The starting design is an antibody Fv that sits against helices and adjoining loops of the copper chaperone CopZ from Staphylococcus haemolyticus. All structures and binding outcomes described here are computed, and none comes from an assay.

Target sequence: MINKVINVEGMSCDHCRNAVESALAKLNGVTSAEVDLDKNQVRVDYDENRVSVEQMKEAIEDQGYDVK

Starting design: VH: EVQLVESGGGLVQPGGSLRLSCAASGFTFSDYRMNWVRQAPGKGLEWVGEIQLKAYNYTTHYAESVKGRFTISRDDSKNSLYLQMNSLKTEDTAVYYCARLTRGGGGGGGGGRGLDPWGQGTTVTVSS VL: DIVMTQTPLSLSVTPGQPASISCKSSQSLDEGRKKIFLNWVLQKPGQSPQRLIYEVSNRVSGVPDRFSGSGSGTDFTLKISRVEAEDVGVYYCMQKNGLITFGQGTKLEIK

Predicted starting complex, target first:
Amino acid sequence: MINKVINVEGMSCDHCRNAVESALAKLNGVTSAEVDLDKNQVRVDYDENRVSVEQMKEAIEDQGYDVK
Amino acid sequence: EVQLVESGGGLVQPGGSLRLSCAASGFTFSDYRMNWVRQAPGKGLEWVGEIQLKAYNYTTHYAESVKGRFTISRDDSKNSLYLQMNSLKTEDTAVYYCARLTRGGGGGGGGGRGLDPWGQGTTVTVSS
Amino acid sequence: DIVMTQTPLSLSVTPGQPASISCKSSQSLDEGRKKIFLNWVLQKPGQSPQRLIYEVSNRVSGVPDRFSGSGSGTDFTLKISRVEAEDVGVYYCMQKNGLITFGQGTKLEIK
Repeated sequence: MINKVINVEGMSCDHCRNAVESALAKLNGVTSAEVDLDKNQVRVDYDENRVSVEQMKEAIEDQGYDVK
Repeated sequence: EVQLVESGGGLVQPGGSLRLSCAASGFTFSDYRMNWVRQAPGKGLEWVGEIQLKAYNYTTHYAESVKGRFTISRDDSKNSLYLQMNSLKTEDTAVYYCARLTRGGGGGGGGGRGLDPWGQGTTVTVSS
Repeated sequence: DIVMTQTPLSLSVTPGQPASISCKSSQSLDEGRKKIFLNWVLQKPGQSPQRLIYEVSNRVSGVPDRFSGSGSGTDFTLKISRVEAEDVGVYYCMQKNGLITFGQGTKLEIK
């Protein structure tokens, strides 16, 4: 299990939080995802044998948000 | 340099089977969703299907015209995409392209949910 | 499935003149997302398709600035301000809100 912070631009409201958290929760190997709107960040706990950081970034990008 | 190279095309009779391969290089293949697109002679582009990342259990989706007959798979350890075509029909005659789904994102992406790059294509002819 | 309809299907243009291609979707592509995933693709004679425009209006790196995309909702347009001989080929719009669908293609020729 690894904890990672991913920087995400364009999240400005609770709808944005829910969209990003829901997209990450669908990935096999993600155990938690918590958006911090004030910091433009999402904190993820994940199993590195089941999902990669790049796959999590792709999930966020696919919702229409830019990953830094 | 990012490249996709298709192979395995050929002549096959109706009802036959054929397996196409697509070799990827120059990028981390396992991080990108992949697609097959075909083009019948003198016709436009037709999407055939997609395959998801490992984290989505490699889920596949297909155009209705090929569903039940075609199967997309990938081997991330070999940087390879495959298309198994069964119960082939004359309407399946086409050039088959593999294409990478682009990713969006700040800092250098070319915008997401596009197809870039495309391979050179491999020709499948289904004829008696 | 979202049906993409292009007009015209064929276009013959004198070099140096403008060209405009319309693409209409059967339903809005603005599904509440920040980005609209509408692409333009060019297939030059004897070549594989290549991406020209992404997210409605952004040129892929290396695409000349005479190409521009615009639109929203169901209506999208590709414009070429001054057509050159190298622009010959078939232009497709392509969307991916869910599954990918292409327009029928617009063949651009030089007269």

Numbering is sequential along each chain, and binder residues are labelled heavy-chain or light-chain. Heavy-chain R33, R103 and R113 form salt bridges along an acidic helix bearing target E54, E58, E61 and D62. In CDR-H2, heavy-chain L53 leans on that helix, while heavy-chain A55, Y56 and N57 gather around target L27 and N28. In CDR-L1, light-chain R33, K35 and F37 cover target D62, G64 and D66. Each candidate is compared with the reference, the best design so far.

## Candidate 1: heavy-chain L53G and Y56S

Heavy-chain L53G with Y56S is predicted to bind worse. In the reference, the leucine rests against target Q55 and E58 and the tyrosine against target L27, whereas the mutant cannot be placed reliably. Lost packing surface is a plausible cause, though the two effects cannot be separated.

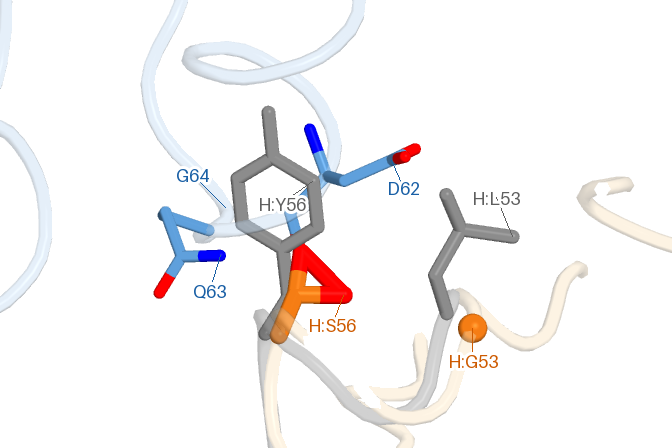
Heavy-chain L53G and Y56S, with the old binder overlaid on the new pose, old side chains in gray, new in orange, and target D62, Q63 and G64 in blue. Dashes in these pictures mark polar contacts in a single prediction; only those that persist from model to model count as bonds in the text.

## Candidate 2: heavy-chain A55N

Heavy-chain A55N ranks lower. The alanine nestles against target L27 and V51 and shares a backbone hydrogen bond with target N28. Asparagine yields no dependable pose, perhaps because so close an approach leaves little room.

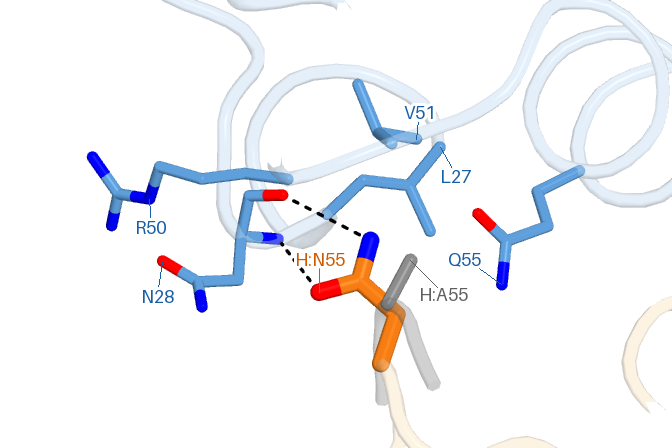
Heavy-chain A55N with target L27, N28, R50, V51 and Q55.

## Candidate 3: heavy-chain S30N and A55H

Heavy-chain S30N with A55H is probably disfavored by the calculation. The serine only grazes target Q55, the alanine fits against target L27 and V51, and the new contacts are uncertain. The bulky histidine is the likelier suspect, but it is not tested alone.

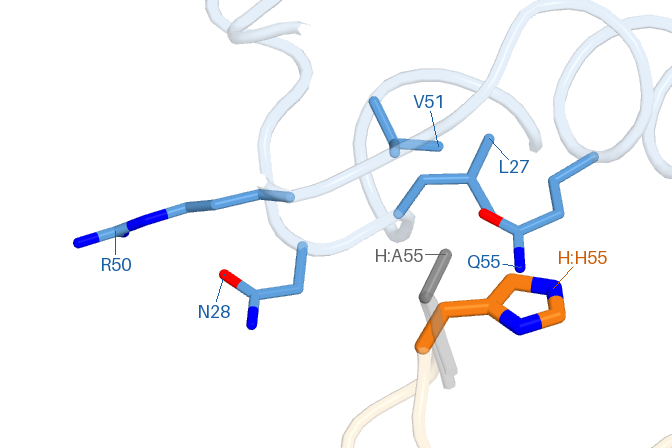
Heavy-chain A55H with target L27, N28, R50, V51 and Q55.

## Candidate 4: light-chain F37L

Light-chain F37L probably underperforms in silico. The phenylalanine lies on target G64, and the leucine variant has no clear placement. A flat ring may cover the exposed backbone of a glycine better than a branched side chain does.

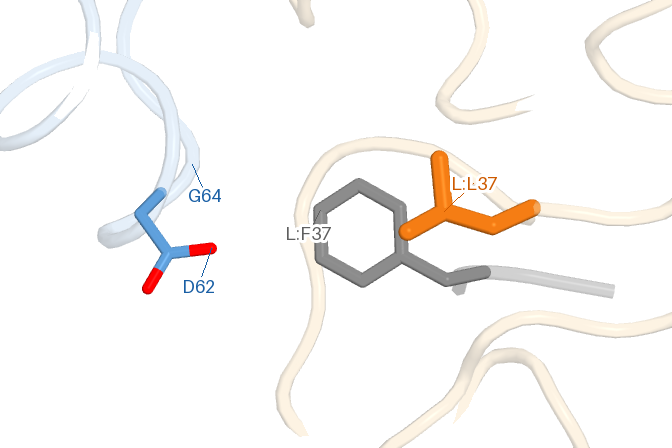
Light-chain F37L with target D62 and G64.

## Candidate 5: heavy-chain A55T

Heavy-chain A55T is inferior by the score. The alanine's fit against target L27 and V51 gives way to an uncertain pose. Threonine branches next to the backbone, which could disturb the hydrogen bond to target N28.

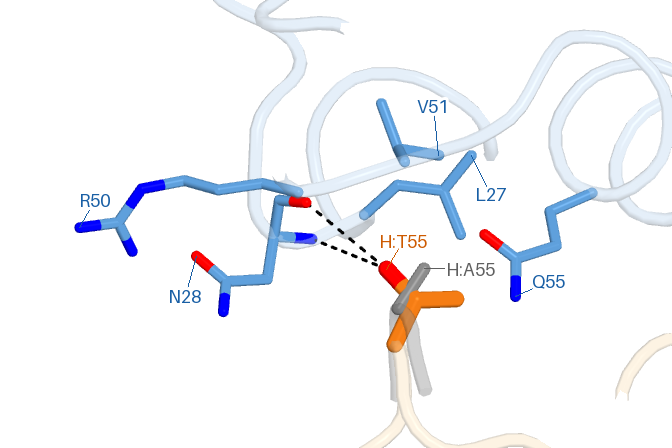
Heavy-chain A55T with target L27, N28, R50, V51 and Q55.

## Candidate 6: heavy-chain K54D and G104L

Heavy-chain K54D with G104L ranks lower. The original residues merely brush target Q55 and E61, respectively, and the mutant is not reliably positioned. Aspartate might be repelled by the acidic helix, or leucine might crowd or stiffen CDR-H3.

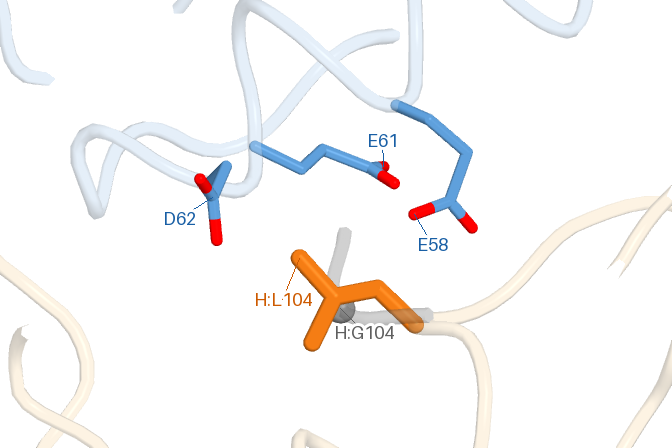
Heavy-chain G104L with target E58, E61 and D62.

## Candidate 7: heavy-chain K54M

Heavy-chain K54M ranks about level with the reference and is not kept. A marginal contact with target Q55 becomes an equally marginal one with target N28. Elsewhere, heavy-chain Y56 gains target K26 while heavy-chain L53 and A55 lose some packing. The lysine's charge appears dispensable.

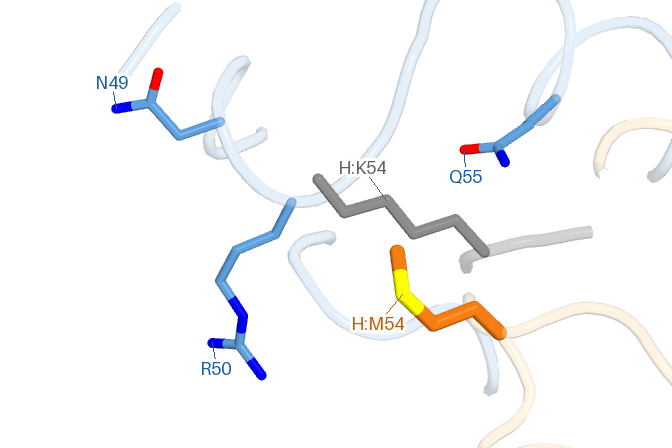
Heavy-chain K54M with target N49, R50 and Q55.

## Candidate 8: heavy-chain R113D and light-chain K35N

Heavy-chain R113D with light-chain K35N is disfavored by the calculation. The arginine and lysine form salt bridges with target D62 and D66, respectively, and no trustworthy pose emerges without them. Reversing one charge and removing the other presumably spoils the match to this acidic surface, in unknown proportions.

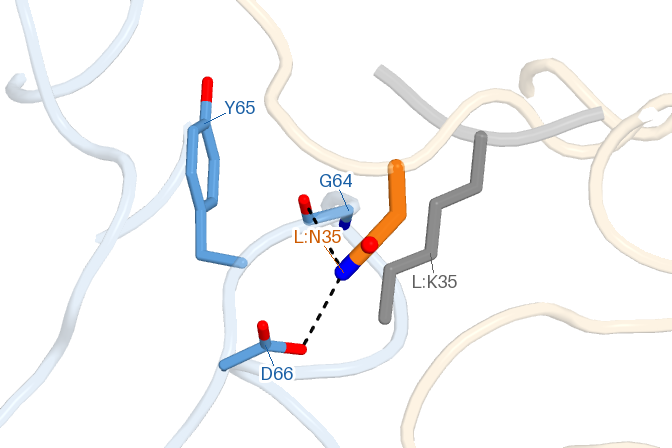
Light-chain K35N with target G64, Y65 and D66.

## Candidate 9: heavy-chain R103P

Heavy-chain R103P is predicted to bind about as well as the reference, which stays in place. Proline still rests on target E58 but loses the salt bridges to target E54 and E61. The pose shifts, and new contacts, including a hydrogen bond from the heavy-chain G104 backbone to target E58, may compensate.

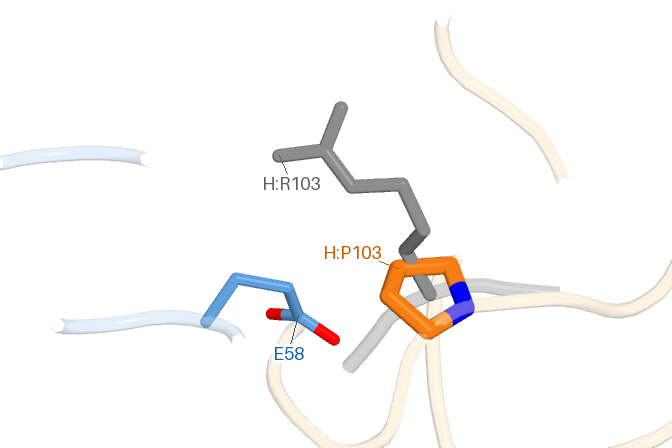
Heavy-chain R103P with target E58, the old binder overlaid on the new pose.

## Candidate 10: heavy-chain A55L

Heavy-chain A55L underperforms in silico. Although the alanine's partners, target L27 and V51, are hydrophobic, leucine finds no settled pose. Polar and nonpolar replacements both fare poorly, which suggests that size is the constraint.

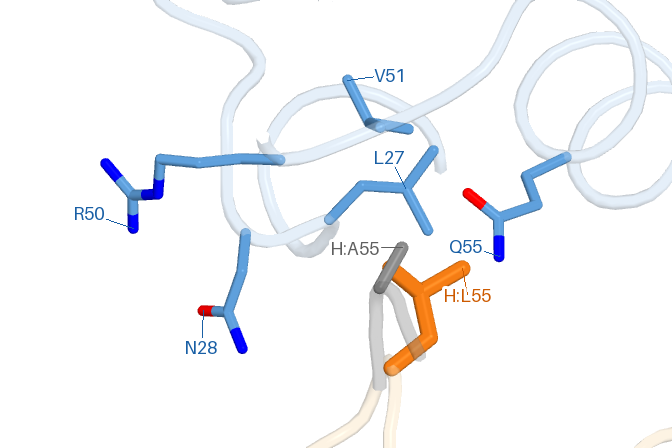
Heavy-chain A55L with target L27, N28, R50, V51 and Q55.

## Candidate 11: light-chain N58K

Light-chain N58K probably ranks lower. This CDR-L2 asparagine has no consistent partner on the target, and the mutant's placement is uncertain, so the contacts offer no explanation.

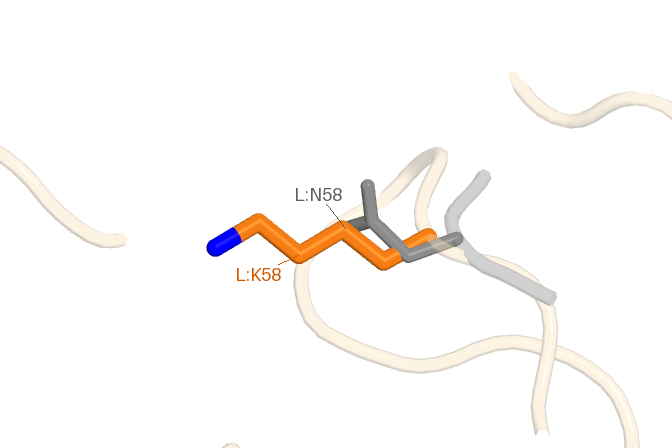
Light-chain N58K, with no target residue near enough to draw.

## Candidate 12: heavy-chain G106M

Heavy-chain G106M is roughly equivalent by the score and is not retained. The glycine makes no persistent contact, and methionine only skims target V67, apparently burying too little surface to matter.

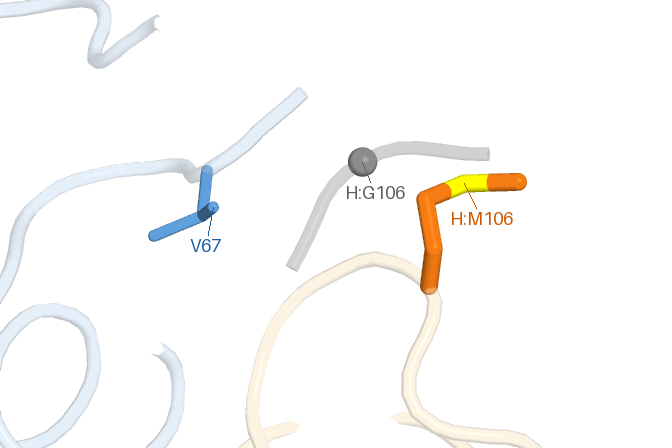
Heavy-chain G106M with target V67, the old binder overlaid on the new pose.

## Candidate 13: light-chain N97Q

Light-chain N97Q is favored by the calculation and becomes the reference. Neither residue at this CDR-L3 position engages the target steadily. Elsewhere, heavy-chain Y56 gains target K26, heavy-chain L53 loses target Q55, and heavy-chain A55 loses target L27 and V51. Similar shifts bring no benefit in candidate 7, so the contacts leave the gain unexplained.

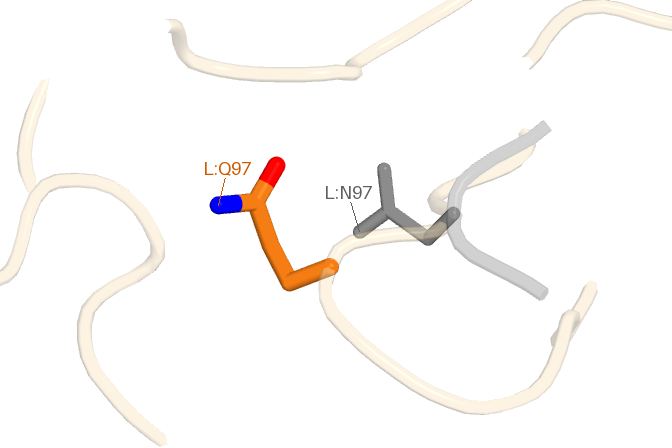
Light-chain N97Q, with no target residue near enough to draw.

## Candidate 14: heavy-chain R113K and light-chain K34I

Heavy-chain R113K with light-chain K34I outperforms the reference in silico, and both mutations are carried forward. Heavy-chain K113 keeps the packing against target D62 and the hydrogen bond to its backbone, but loses the salt bridge. Where light-chain K34 only grazes target Q63 to Y65, isoleucine settles against target G10 and D66 and pairs backbone to backbone with target G64. This closer seating may explain the gain, though neither mutation is isolated.

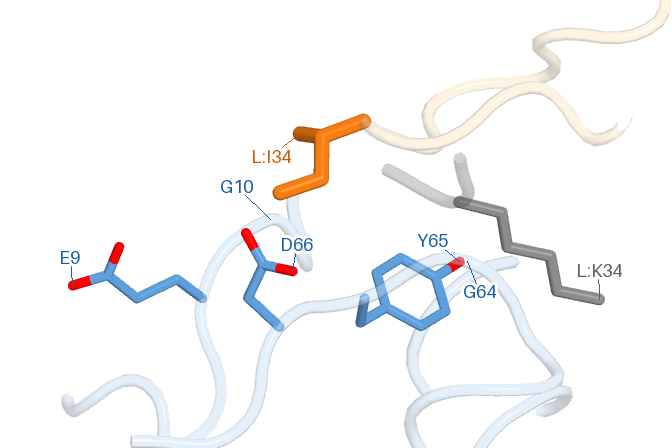
Light-chain K34I with target E9, G10, G64, Y65 and D66, the old binder overlaid on the new pose.

## Candidate 15: heavy-chain Y56S and light-chain R33E

Heavy-chain Y56S with light-chain R33E is predicted to bind far worse. In the reference, the tyrosine covers target K26 and L27, while the arginine lies along target G64 and Y65 and hydrogen-bonds to the target Q63 backbone. The mutant has no reliable pose. Both the lost ring and the negative charge near an acidic surface could contribute.

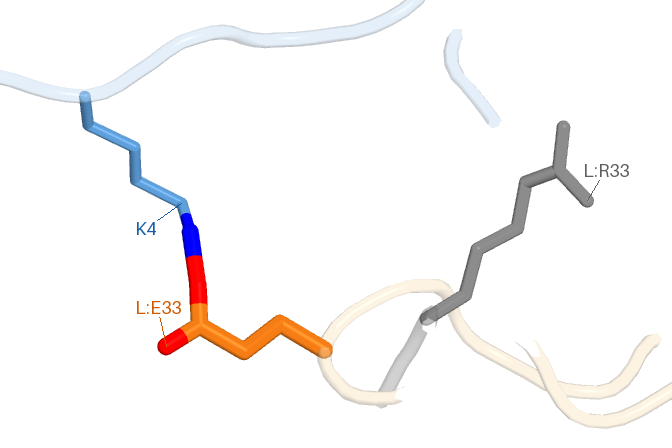
Light-chain R33E with target K4, the old binder overlaid on the new pose.

## Candidate 16: light-chain G32H

Light-chain G32H ranks far higher and becomes the reference. Glycine makes only glancing contact with target G10, S12, C16 and Y65. Histidine rests against target C13 and H15, and its backbone hydrogen-bonds to target Y65. Light-chain K35 also gains packing against target Y65 and D66, while heavy-chain K113 trades its hydrogen bond to the target D62 backbone for a salt bridge with target E58. The ring seems to fill space that glycine leaves empty.

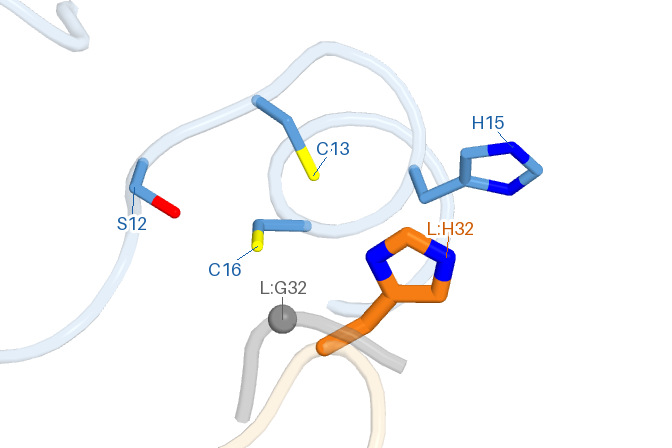
Light-chain G32H with target S12, C13, H15 and C16.

## Candidate 17: light-chain H32G and I34K

Light-chain H32G with I34K is far inferior by the score. Glycine gives up target C13 and H15. Lysine loses the packing against target G10, keeps the backbone bond to target G64 and adds salt bridges to target E9 and D66. Heavy-chain R33 and K113 meanwhile lose their bridges to target E58. The new charge pairs evidently do not offset the losses, and candidate 16 suggests that the missing histidine accounts for much of the drop.

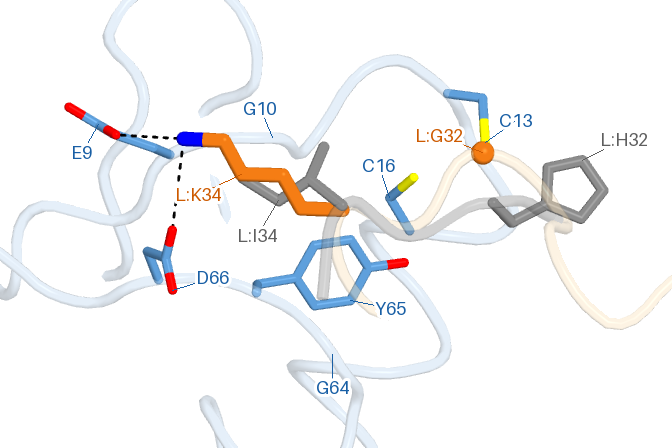
Light-chain H32G and I34K with target E9, G10, C13, C16, G64, Y65 and D66.

## The final design and what CopZ asks of a binder

Candidate 16 is the best overall and is predicted to bind far better than the starting design, with a confidently modelled interface. It carries heavy-chain R113K and light-chain G32H, K34I and N97Q.

Final design: VH: EVQLVESGGGLVQPGGSLRLSCAASGFTFSDYRMNWVRQAPGKGLEWVGEIQLKAYNYTTHYAESVKGRFTISRDDSKNSLYLQMNSLKTEDTAVYYCARLTRGGGGGGGGGKGLDPWGQGTTVTVSS VL: DIVMTQTPLSLSVTPGQPASISCKSSQSLDEHRIKIFLNWVLQKPGQSPQRLIYEVSNRVSGVPDRFSGSGSGTDFTLKISRVEAEDVGVYYCMQKQGLITFGQGTKLEIK

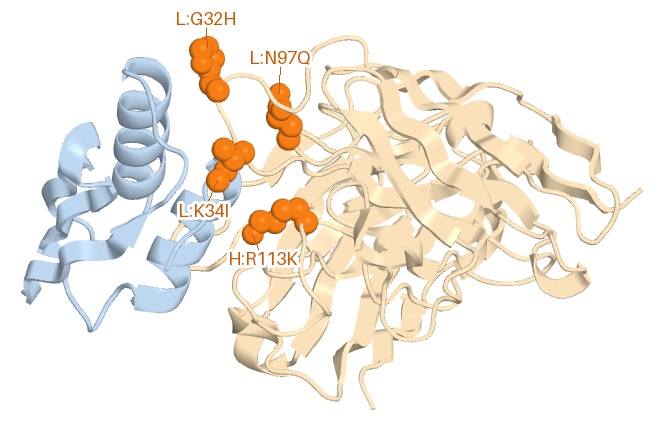
The final complex, with the target in pale blue, the binder in pale orange and side chains that differ from the start as orange spheres.

The predictions favor a closely fitted CDR-L1. The clearest evidence is for the ring of light-chain H32 against target C13 and H15. Beside it, hydrophobic light-chain I34 meets target G10, and aromatic light-chain F37 covers target G64. Light-chain Q97 is also favored, for reasons the contacts do not reveal.

They also favor positive side chains opposite the target's acids, with heavy-chain R33 and K113 at target E58 and D62 and light-chain K35 at target D66, although the salt bridges of heavy-chain R103 appear replaceable. In CDR-H2, the preferred arrangement keeps small heavy-chain A55 and polar heavy-chain N57 bonded to target N28, with aromatic heavy-chain Y56 over target K26 and L27.

The change most clearly to avoid is enlarging heavy-chain A55. Evidence from paired mutations also argues against acidic replacements for basic interface residues and against stripping the large side chains from CDR-H2.